# Designing a minibinder against a hemerythrin-like domain-containing protein

The target was a hemerythrin-like domain-containing protein from Pseudomonadota.

Target sequence (possibly a single domain): MANRTQWDPRLGVGNDTLDAQHRDLLAHCNALADCLAETGAEAGKTFRRLFEELMALSREHFAAEEALLAKAGYPDLEAYRHEREEFDYLAADIATTENFDKDELQTFLALWWTGHILGSAKTQRPFLAQPAG

Starting minibinder: MSEERKREREEAKRRLRELEEKLKEKGASRRILIALRMASLALDRFGDDIEPAREQLAALRELLKNDPEMADFFDEVDEALTEVYNYYEEKRRR

The two are predicted to dock like this:
């Protein structure tokens, strides 16, 4: 199980709201990984609940992030929207498959969010960081 | 970045989409198809920063190495991940 990412201040985009959301999303990905180490009906229910919480957090995060990027004049907003749409599609595609593979779902969520957050720290920080002051 | 680099990135993404469609027609699993999409997203996510791109591509290779379908699709998947890696390595060197 190599699908855990611990929060590190280097991952921040410099906006308190977005950084808190990114932190919470990574924590949910890590919690899903913990559920995979357990068996039984209760582990399955917990996995489903954590996944649903993660998806609700993702929708809240995307709305906040897109609004801030648009306000800041971020030049690649169309690419951002396509990335967001692809996340929603892939997560739903996996999760609505009968007898879906929990390891597959957790792995792609962890990779997606880790990559999103690393990319945001590199490409969005110049537009989102709050001035020190 | 430059218009030339933007065109190279879009061309690499186009080739990955073509490979994805080819593998879908051959019946590749969702796991393999999602790995190709994640490789393509790396081209959008990391700009010119090769280190997070390299890390994500390595994680994708580890995910897929024990997939029972990899024996059937190894050459195609390896080609796709290598193409993304080479995009970053070529620009970093020169």

All structures and binding outcomes here came from computation, not measurement.

## Variant 1: Leu63Phe

Leu63Phe, in helix 3 of the binder, was predicted to improve binding greatly. Both leucine and phenylalanine rested against target Thr107. Elsewhere, binder Arg30 traded packing against target Asp93 for a hydrogen bond to its backbone, and binder Ile34 lost contact with target Leu90. The larger ring may have covered the surface around Thr107 better, though the contacts hardly explained so large a gain. This variant became the template, the design on which further changes were made.

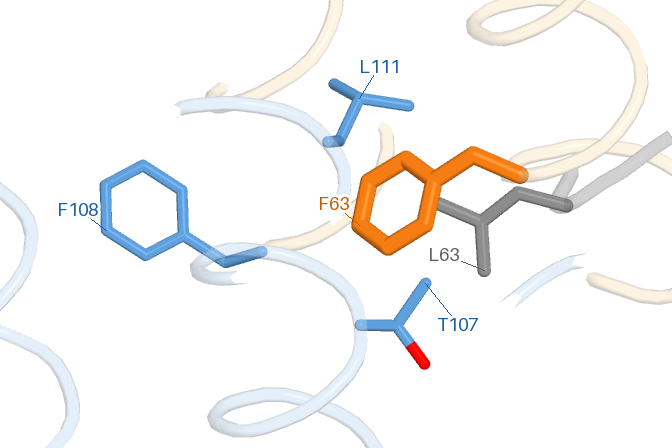
Leu63Phe, with the old side chain in gray, the new one in orange, and target Thr107, Phe108 and Leu111 in blue. The close-ups each come from a single predicted structure, whose polar contacts are dashed; the description keeps to bonds found in a majority of the models.

## Variant 2: Gln56Tyr

Gln56Tyr, also in helix 3, was expected to reduce affinity. The glutamine had only grazed target Leu111 and Gly115, whereas tyrosine pressed against both. Binder Glu62 also reached target Ala2, but binder Arg45 lost its hydrogen bond to the backbone of target Trp112. Making room for the ring may have shifted the neighboring helix, offsetting the added contact. The template kept Gln56.

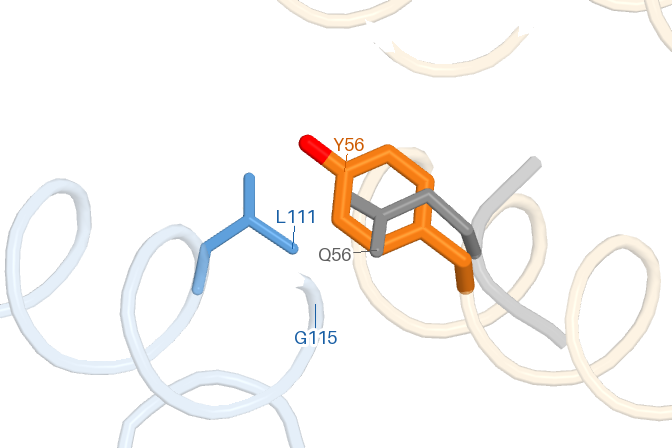
Gln56Tyr beside target Leu111 and Gly115.

## Variant 3: Gly47Thr

With Gly47Thr, in the loop after helix 2, the design was expected to be a much weaker binder. Either residue merely brushed target Thr123, but nearby binder Asp49 lost its salt bridge to target Lys122. Glycine allows backbone angles that are difficult for a β-branched threonine, so the change plausibly distorted the loop that positioned Asp49. It was dropped.

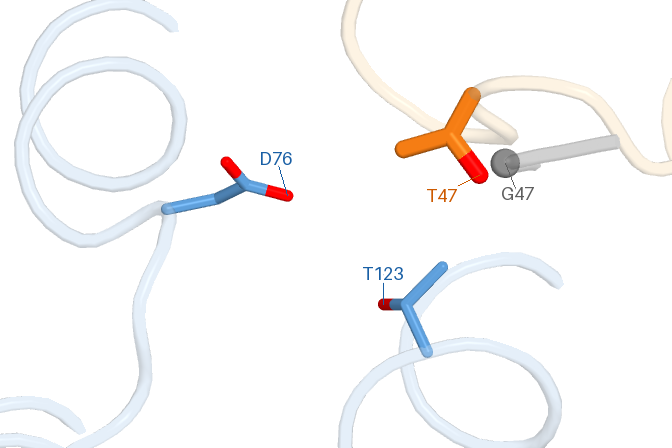
Gly47Thr with target Asp76 and Thr123.

## Variant 4: Leu41Gln

Leu41Gln, in helix 2, was predicted to leave binding about the same. Leucine had lain against target Glu83 and Glu86. Glutamine instead formed a hydrogen bond to target Trp112, while binder Arg45 lost its bond to that residue's backbone. The gains and losses apparently balanced, and Leu41 stayed in the template.

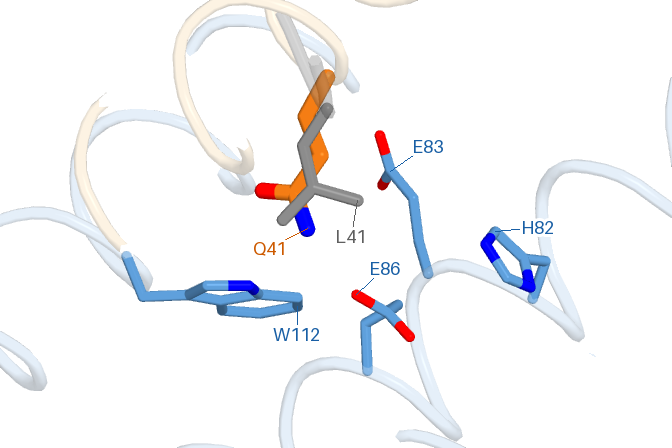
Leu41Gln among target His82, Glu83, Glu86 and Trp112.

## Variant 5: Gln56Asn

Gln56Asn was predicted to impair binding severely. Glutamine had made only light contact with target Leu111 and Gly115, yet with asparagine the binder could not be placed reliably at all. Asparagine has the same amide on a chain one methylene shorter, so reach may have mattered, but there were no dependable new contacts to check. The change was discarded.

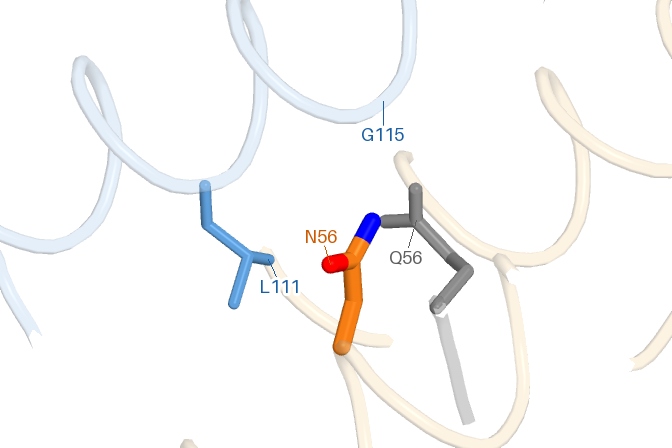
Gln56Asn, with the variant overlaid on the template's pose, near target Leu111 and Gly115.

## Variant 6: Gln56Glu

Gln56Glu was expected to reduce affinity sharply, and it was not kept. It gave no trustworthy bound structure. Glutamate matches glutamine in length but carries a negative charge and cannot donate a side-chain hydrogen bond. That probably suited the site poorly, since target Leu111 and Gly115 offered nonpolar surface and backbone carbonyls.

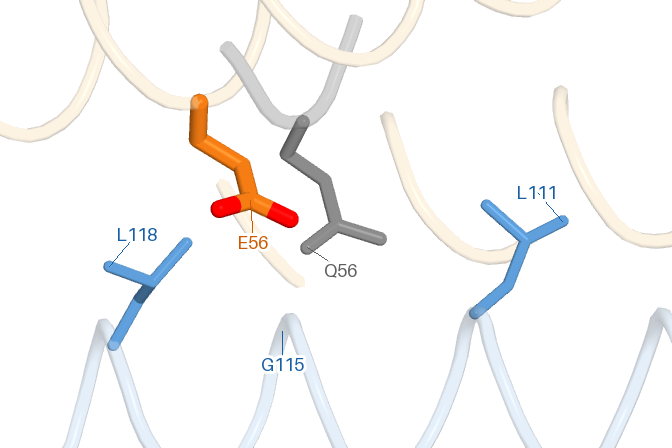
Gln56Glu near target Leu111, Gly115 and Leu118.

## Variant 7: Arg45Lys

The helix 2 change Arg45Lys was predicted to impair binding greatly. Arginine had formed a salt bridge with target Glu83, hydrogen-bonded to the Trp112 backbone, and lain along Glu83, Gly115 and His116. Lysine retained only the salt bridge, and binder Leu41 also lost contact with Glu83. Charge alone seemed unable to replace the broad, flat guanidinium group, and the template kept arginine.

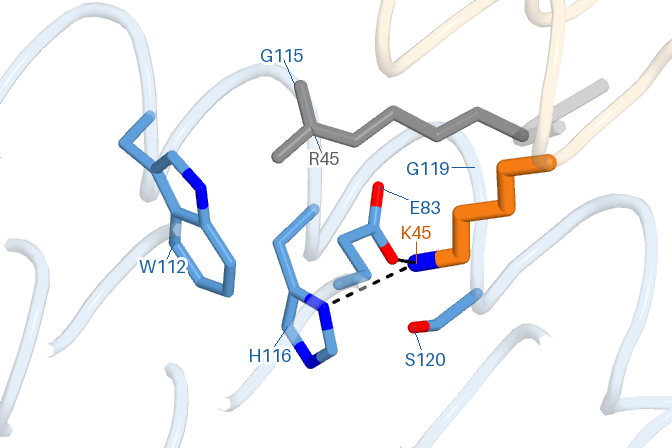
Arg45Lys with target residues including Glu83, Trp112, Gly115 and His116.

## Variant 8: Ala59Gly

Ala59Gly, in helix 3, was expected to enhance affinity. Neither residue did more than skim target Leu111. However, binder Gln56, a helical turn away, gained a hydrogen bond to the backbone of target Gly115, while binder Leu41 lost contact with target Glu83. Glycine usually costs helix stability, but removing the methyl group may have let this helix settle closer to the target. Gly59 joined Phe63 in the template.

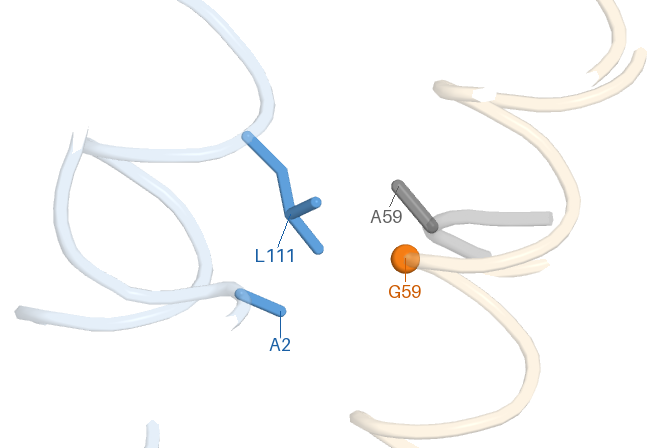
Ala59Gly with target Ala2 and Leu111.

## Variant 9: Gln56Tyr on the Gly59 template

On the updated template, Gln56Tyr was expected to give a far weaker binder. Glutamine now hydrogen-bonded to the backbone of target Leu111 and Gly115. Tyrosine replaced those bonds with simple contact against Gly115, which binder Phe46 no longer touched. The ring apparently sacrificed a good polar fit and competed with its neighbor for space. It was not adopted.

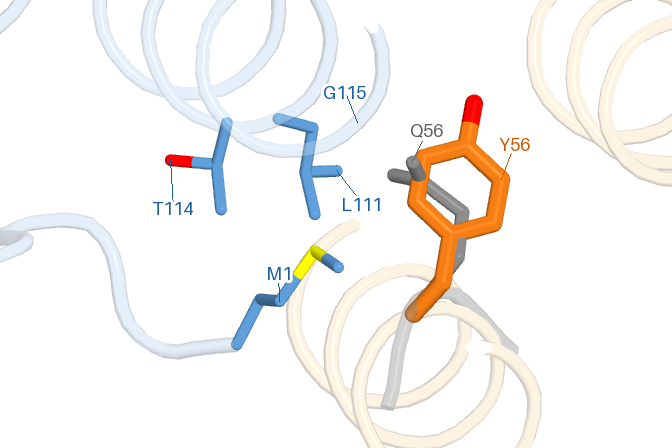
Gln56Tyr near target Met1, Leu111, Thr114 and Gly115.

## Variant 10: Arg30Asp

Arg30Asp, near the start of helix 2, was predicted to impair binding severely. Arginine had made a salt bridge with target Glu104, hydrogen bonds to Thr97 and the Asp93 backbone, and close contact with Ile94 and Thr97. With aspartate, no reliable complex emerged. A short, negative side chain would probably be repelled by this acidic patch. Arg30 stayed.

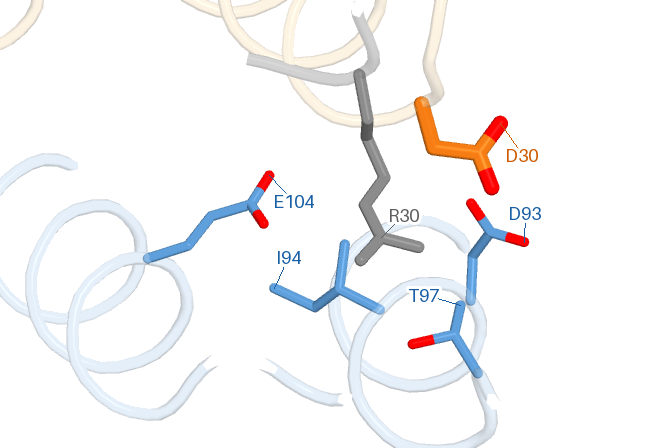
Arg30Asp with target Asp93, Ile94, Thr97 and Glu104.

## Variant 11: Arg45Gln

Arg45Gln was expected to reduce affinity greatly. In this template, arginine paired with target Glu83 and rested on Gly115, while the neutral glutamine only grazed Gly115 and Leu118. Binder Arg30 and Arg31 also lost their salt bridges to target Glu104 and Asp101, respectively, and binder Gln56 lost its bond to Gly115. Such distant losses suggested that Arg45 helped position the whole binder. The template was unchanged.

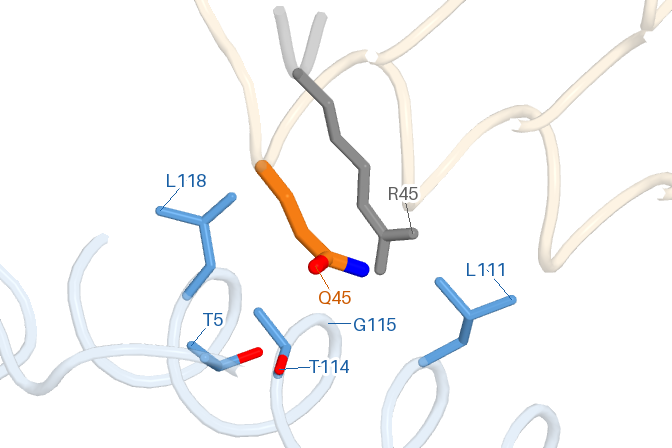
Arg45Gln, with the previous binder overlaid on the new pose, near target Thr114, Gly115 and Leu118.

## Variant 12: Arg45Val

The Arg45Val variant was expected to be a much weaker binder. Valine touched target Thr114 instead of Glu83 and Gly115. Binder Phe46 and Pro52 came away from target Leu118, and binder Arg31 lost its salt bridge to target Asp103. A small hydrophobic contact seemed a poor exchange for arginine's reach and charge, and the change was set aside.

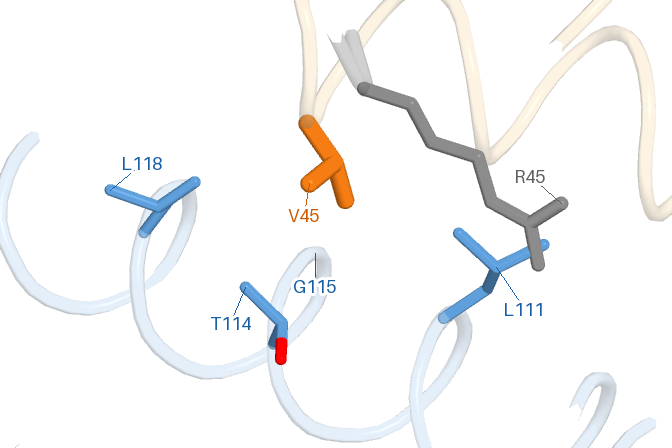
Arg45Val, with the previous binder overlaid on the new pose, beside target Leu111, Thr114, Gly115 and Leu118.

## Variant 13: Arg45Lys on the Gly59 template

Arg45Lys, now combined with Gly59, was predicted to impair binding severely. Where arginine had engaged target Glu83 and Gly115, lysine left the binder without a dependable placement. No new contacts could be compared, but the result again suggested that the guanidinium group supplied more than charge. Arginine remained.

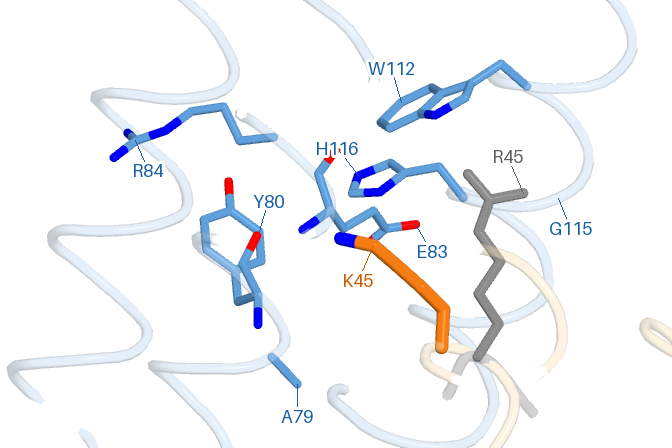
Arg45Lys, with the variant overlaid on the template's pose, near target Glu83, Trp112, Gly115 and His116.

## Variant 14: Arg45Asn

Arg45Asn was expected to reduce affinity sharply and was not carried forward. The modelled complex was too uncertain to interpret. Being short and neutral, asparagine presumably could neither pair with target Glu83 nor cover Gly115 as arginine had.

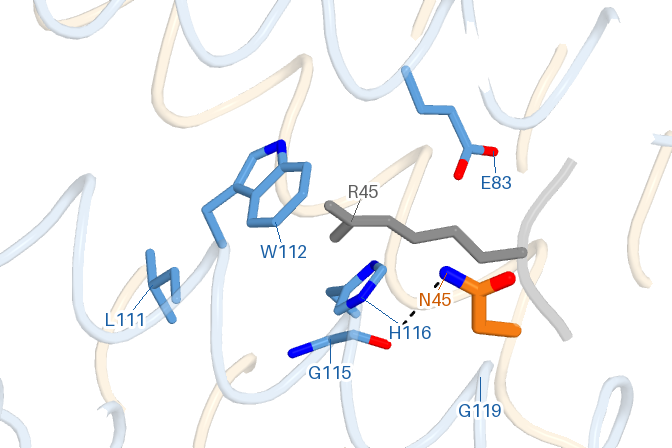
Arg45Asn with target residues including Glu83, Trp112, Gly115 and His116.

## Variant 15: Arg30Thr

Arg30Thr was predicted to impair binding greatly. Threonine made only glancing contact with target Asp93, giving up arginine's network with Asp93, Ile94, Thr97 and Glu104. Binder Arg31 lost its salt bridges to target Asp101 and Asp103, and binder Gln56 lost its bond to target Gly115, although binder Arg45 gained contact with target His116. Since a neutral residue also fared badly, repulsion was probably only part of the problem with aspartate. The template kept Arg30.

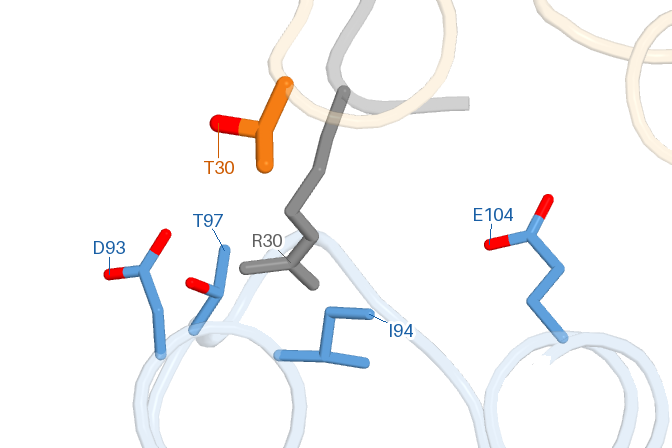
Arg30Thr beside target Asp93, Ile94, Thr97 and Glu104.

## Variant 16: Met38Leu

With Met38Leu, in the middle of helix 2, the design was expected to be a stronger binder. Methionine had contacted target Phe108, Leu111 and Trp112, and leucine kept Phe108 and Leu111. Binder Leu41 shifted from target Glu86 to Glu83, and binder Arg45 gained contact with target His116.

There were apparent costs too: binder Gln56 lost its bond to target Gly115, and binder Asp44 came near the like-charged Glu83. The less flexible leucine may have fitted the hydrophobic patch well enough to compensate, though the contacts did not settle this. Leu38 entered the template.

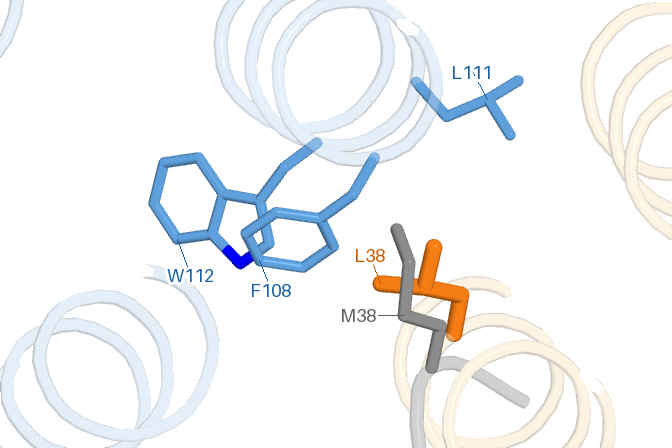
Met38Leu with target Phe108, Leu111 and Trp112.

## Variant 17: Gln56Tyr on the Leu38 template

With Leu38 in place, Gln56Tyr was expected to reduce affinity greatly. Tyrosine preserved glutamine's contact with target Gly115 but lost the hydrogen bond to the Leu111 backbone. Packing shifted widely: binder Arg30 moved from target Asp93 to Glu104, and binder Arg45 from target Gly115 to Glu83. Binder Arg37 lost its packing against target Glu86, while binder Pro52 reached target Lys122. The bulky ring again seemed to disturb how the binder sat, and Gln56 stayed.

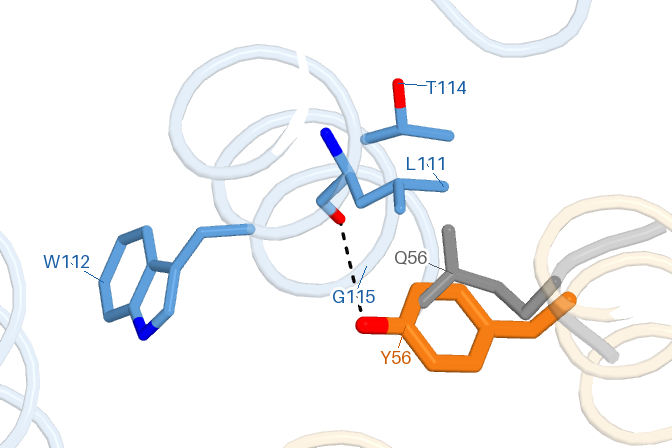
Gln56Tyr among target Leu111, Trp112, Thr114 and Gly115.

## Variant 18: Glu89Val

Glu89Val, in helix 4, was predicted to have little effect on binding. Neither side chain made lasting contact with the target, which probably explained why removing the charge mattered so little. The change was not kept.

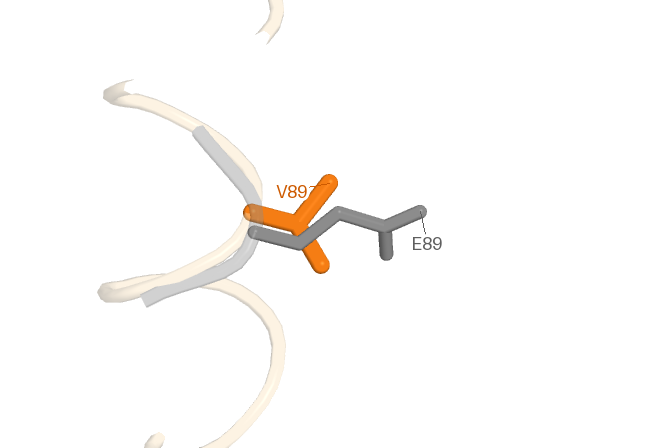
Glu89Val, with no target residue near enough to show.

## Variant 19: Arg93Ala

Affinity was expected to stay about the same with Arg93Ala, also in the binder's helix 4. Neither arginine nor alanine engaged the target consistently, so there was apparently little to gain or lose. The template stayed as it was.

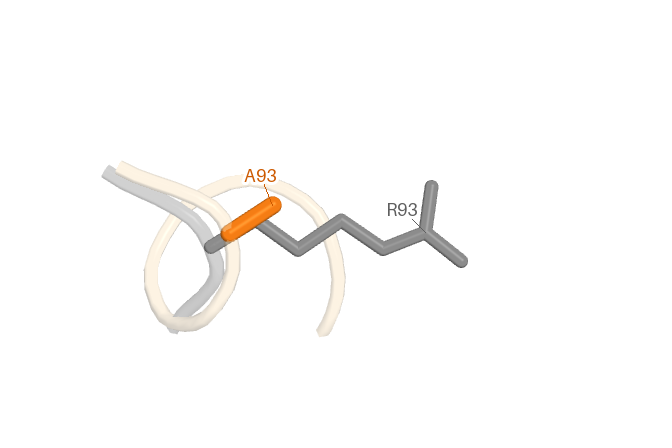
Arg93Ala, with no target residue within drawing range.

## The best design and what this target wants

The best design was variant 16, which combined Leu63Phe, Ala59Gly and Met38Leu. It was expected to be a far stronger binder than the starting design, and its interface was predicted with confidence.

Final sequence: MSEERKREREEAKRRLRELEEKLKEKGASRRILIALRLASLALDRFGDDIEPAREQLAGLREFLKNDPEMADFFDEVDEALTEVYNYYEEKRRR

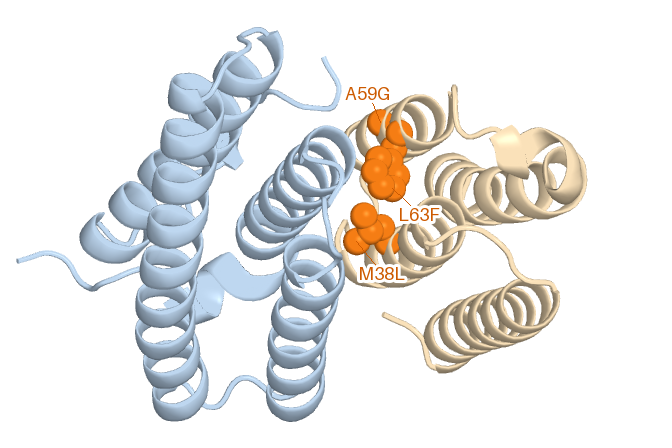
The final complex, with the target in pale blue, the binder in pale orange, and the changes Met38Leu, Ala59Gly and Leu63Phe as orange spheres.

The predictions favored a hydrophobic center flanked by arginines. Binder Ile34 and Leu38 together covered target Ile94, Phe108 and Leu111, with leucine preferred to methionine at 38. At binder position 63, an aromatic ring was preferred to leucine, and in the final model it lay against target Glu104, Thr107 and Leu111.

On the flanks, the predictions favored arginine at binder position 30, facing target Asp93, Thr97 and Glu104, and at 45, facing target Glu83, Gly115 and His116. Further salt bridges joined binder Arg31 to target Asp101 and Asp103, and binder Arg37 to target Glu86, although those positions, like 34, were never varied.

Near the target backbone at Leu111 and Gly115, the models preferred the length and neutral amide of binder Gln56, with glycine at 59. They also preferred glycine to threonine at 47, in the loop that placed binder Phe46 on target Gly115, Leu118 and Gly119 and binder Asp49 beside target Lys122.

The changes to avoid, by these predictions, were replacing Arg30 or Arg45 (even with lysine at 45), making Gln56 shorter, acidic or aromatic, and putting a β-branched residue at 47. Glutamine at 41 and the changes at 89 and 93 were tolerated but brought no predicted gain.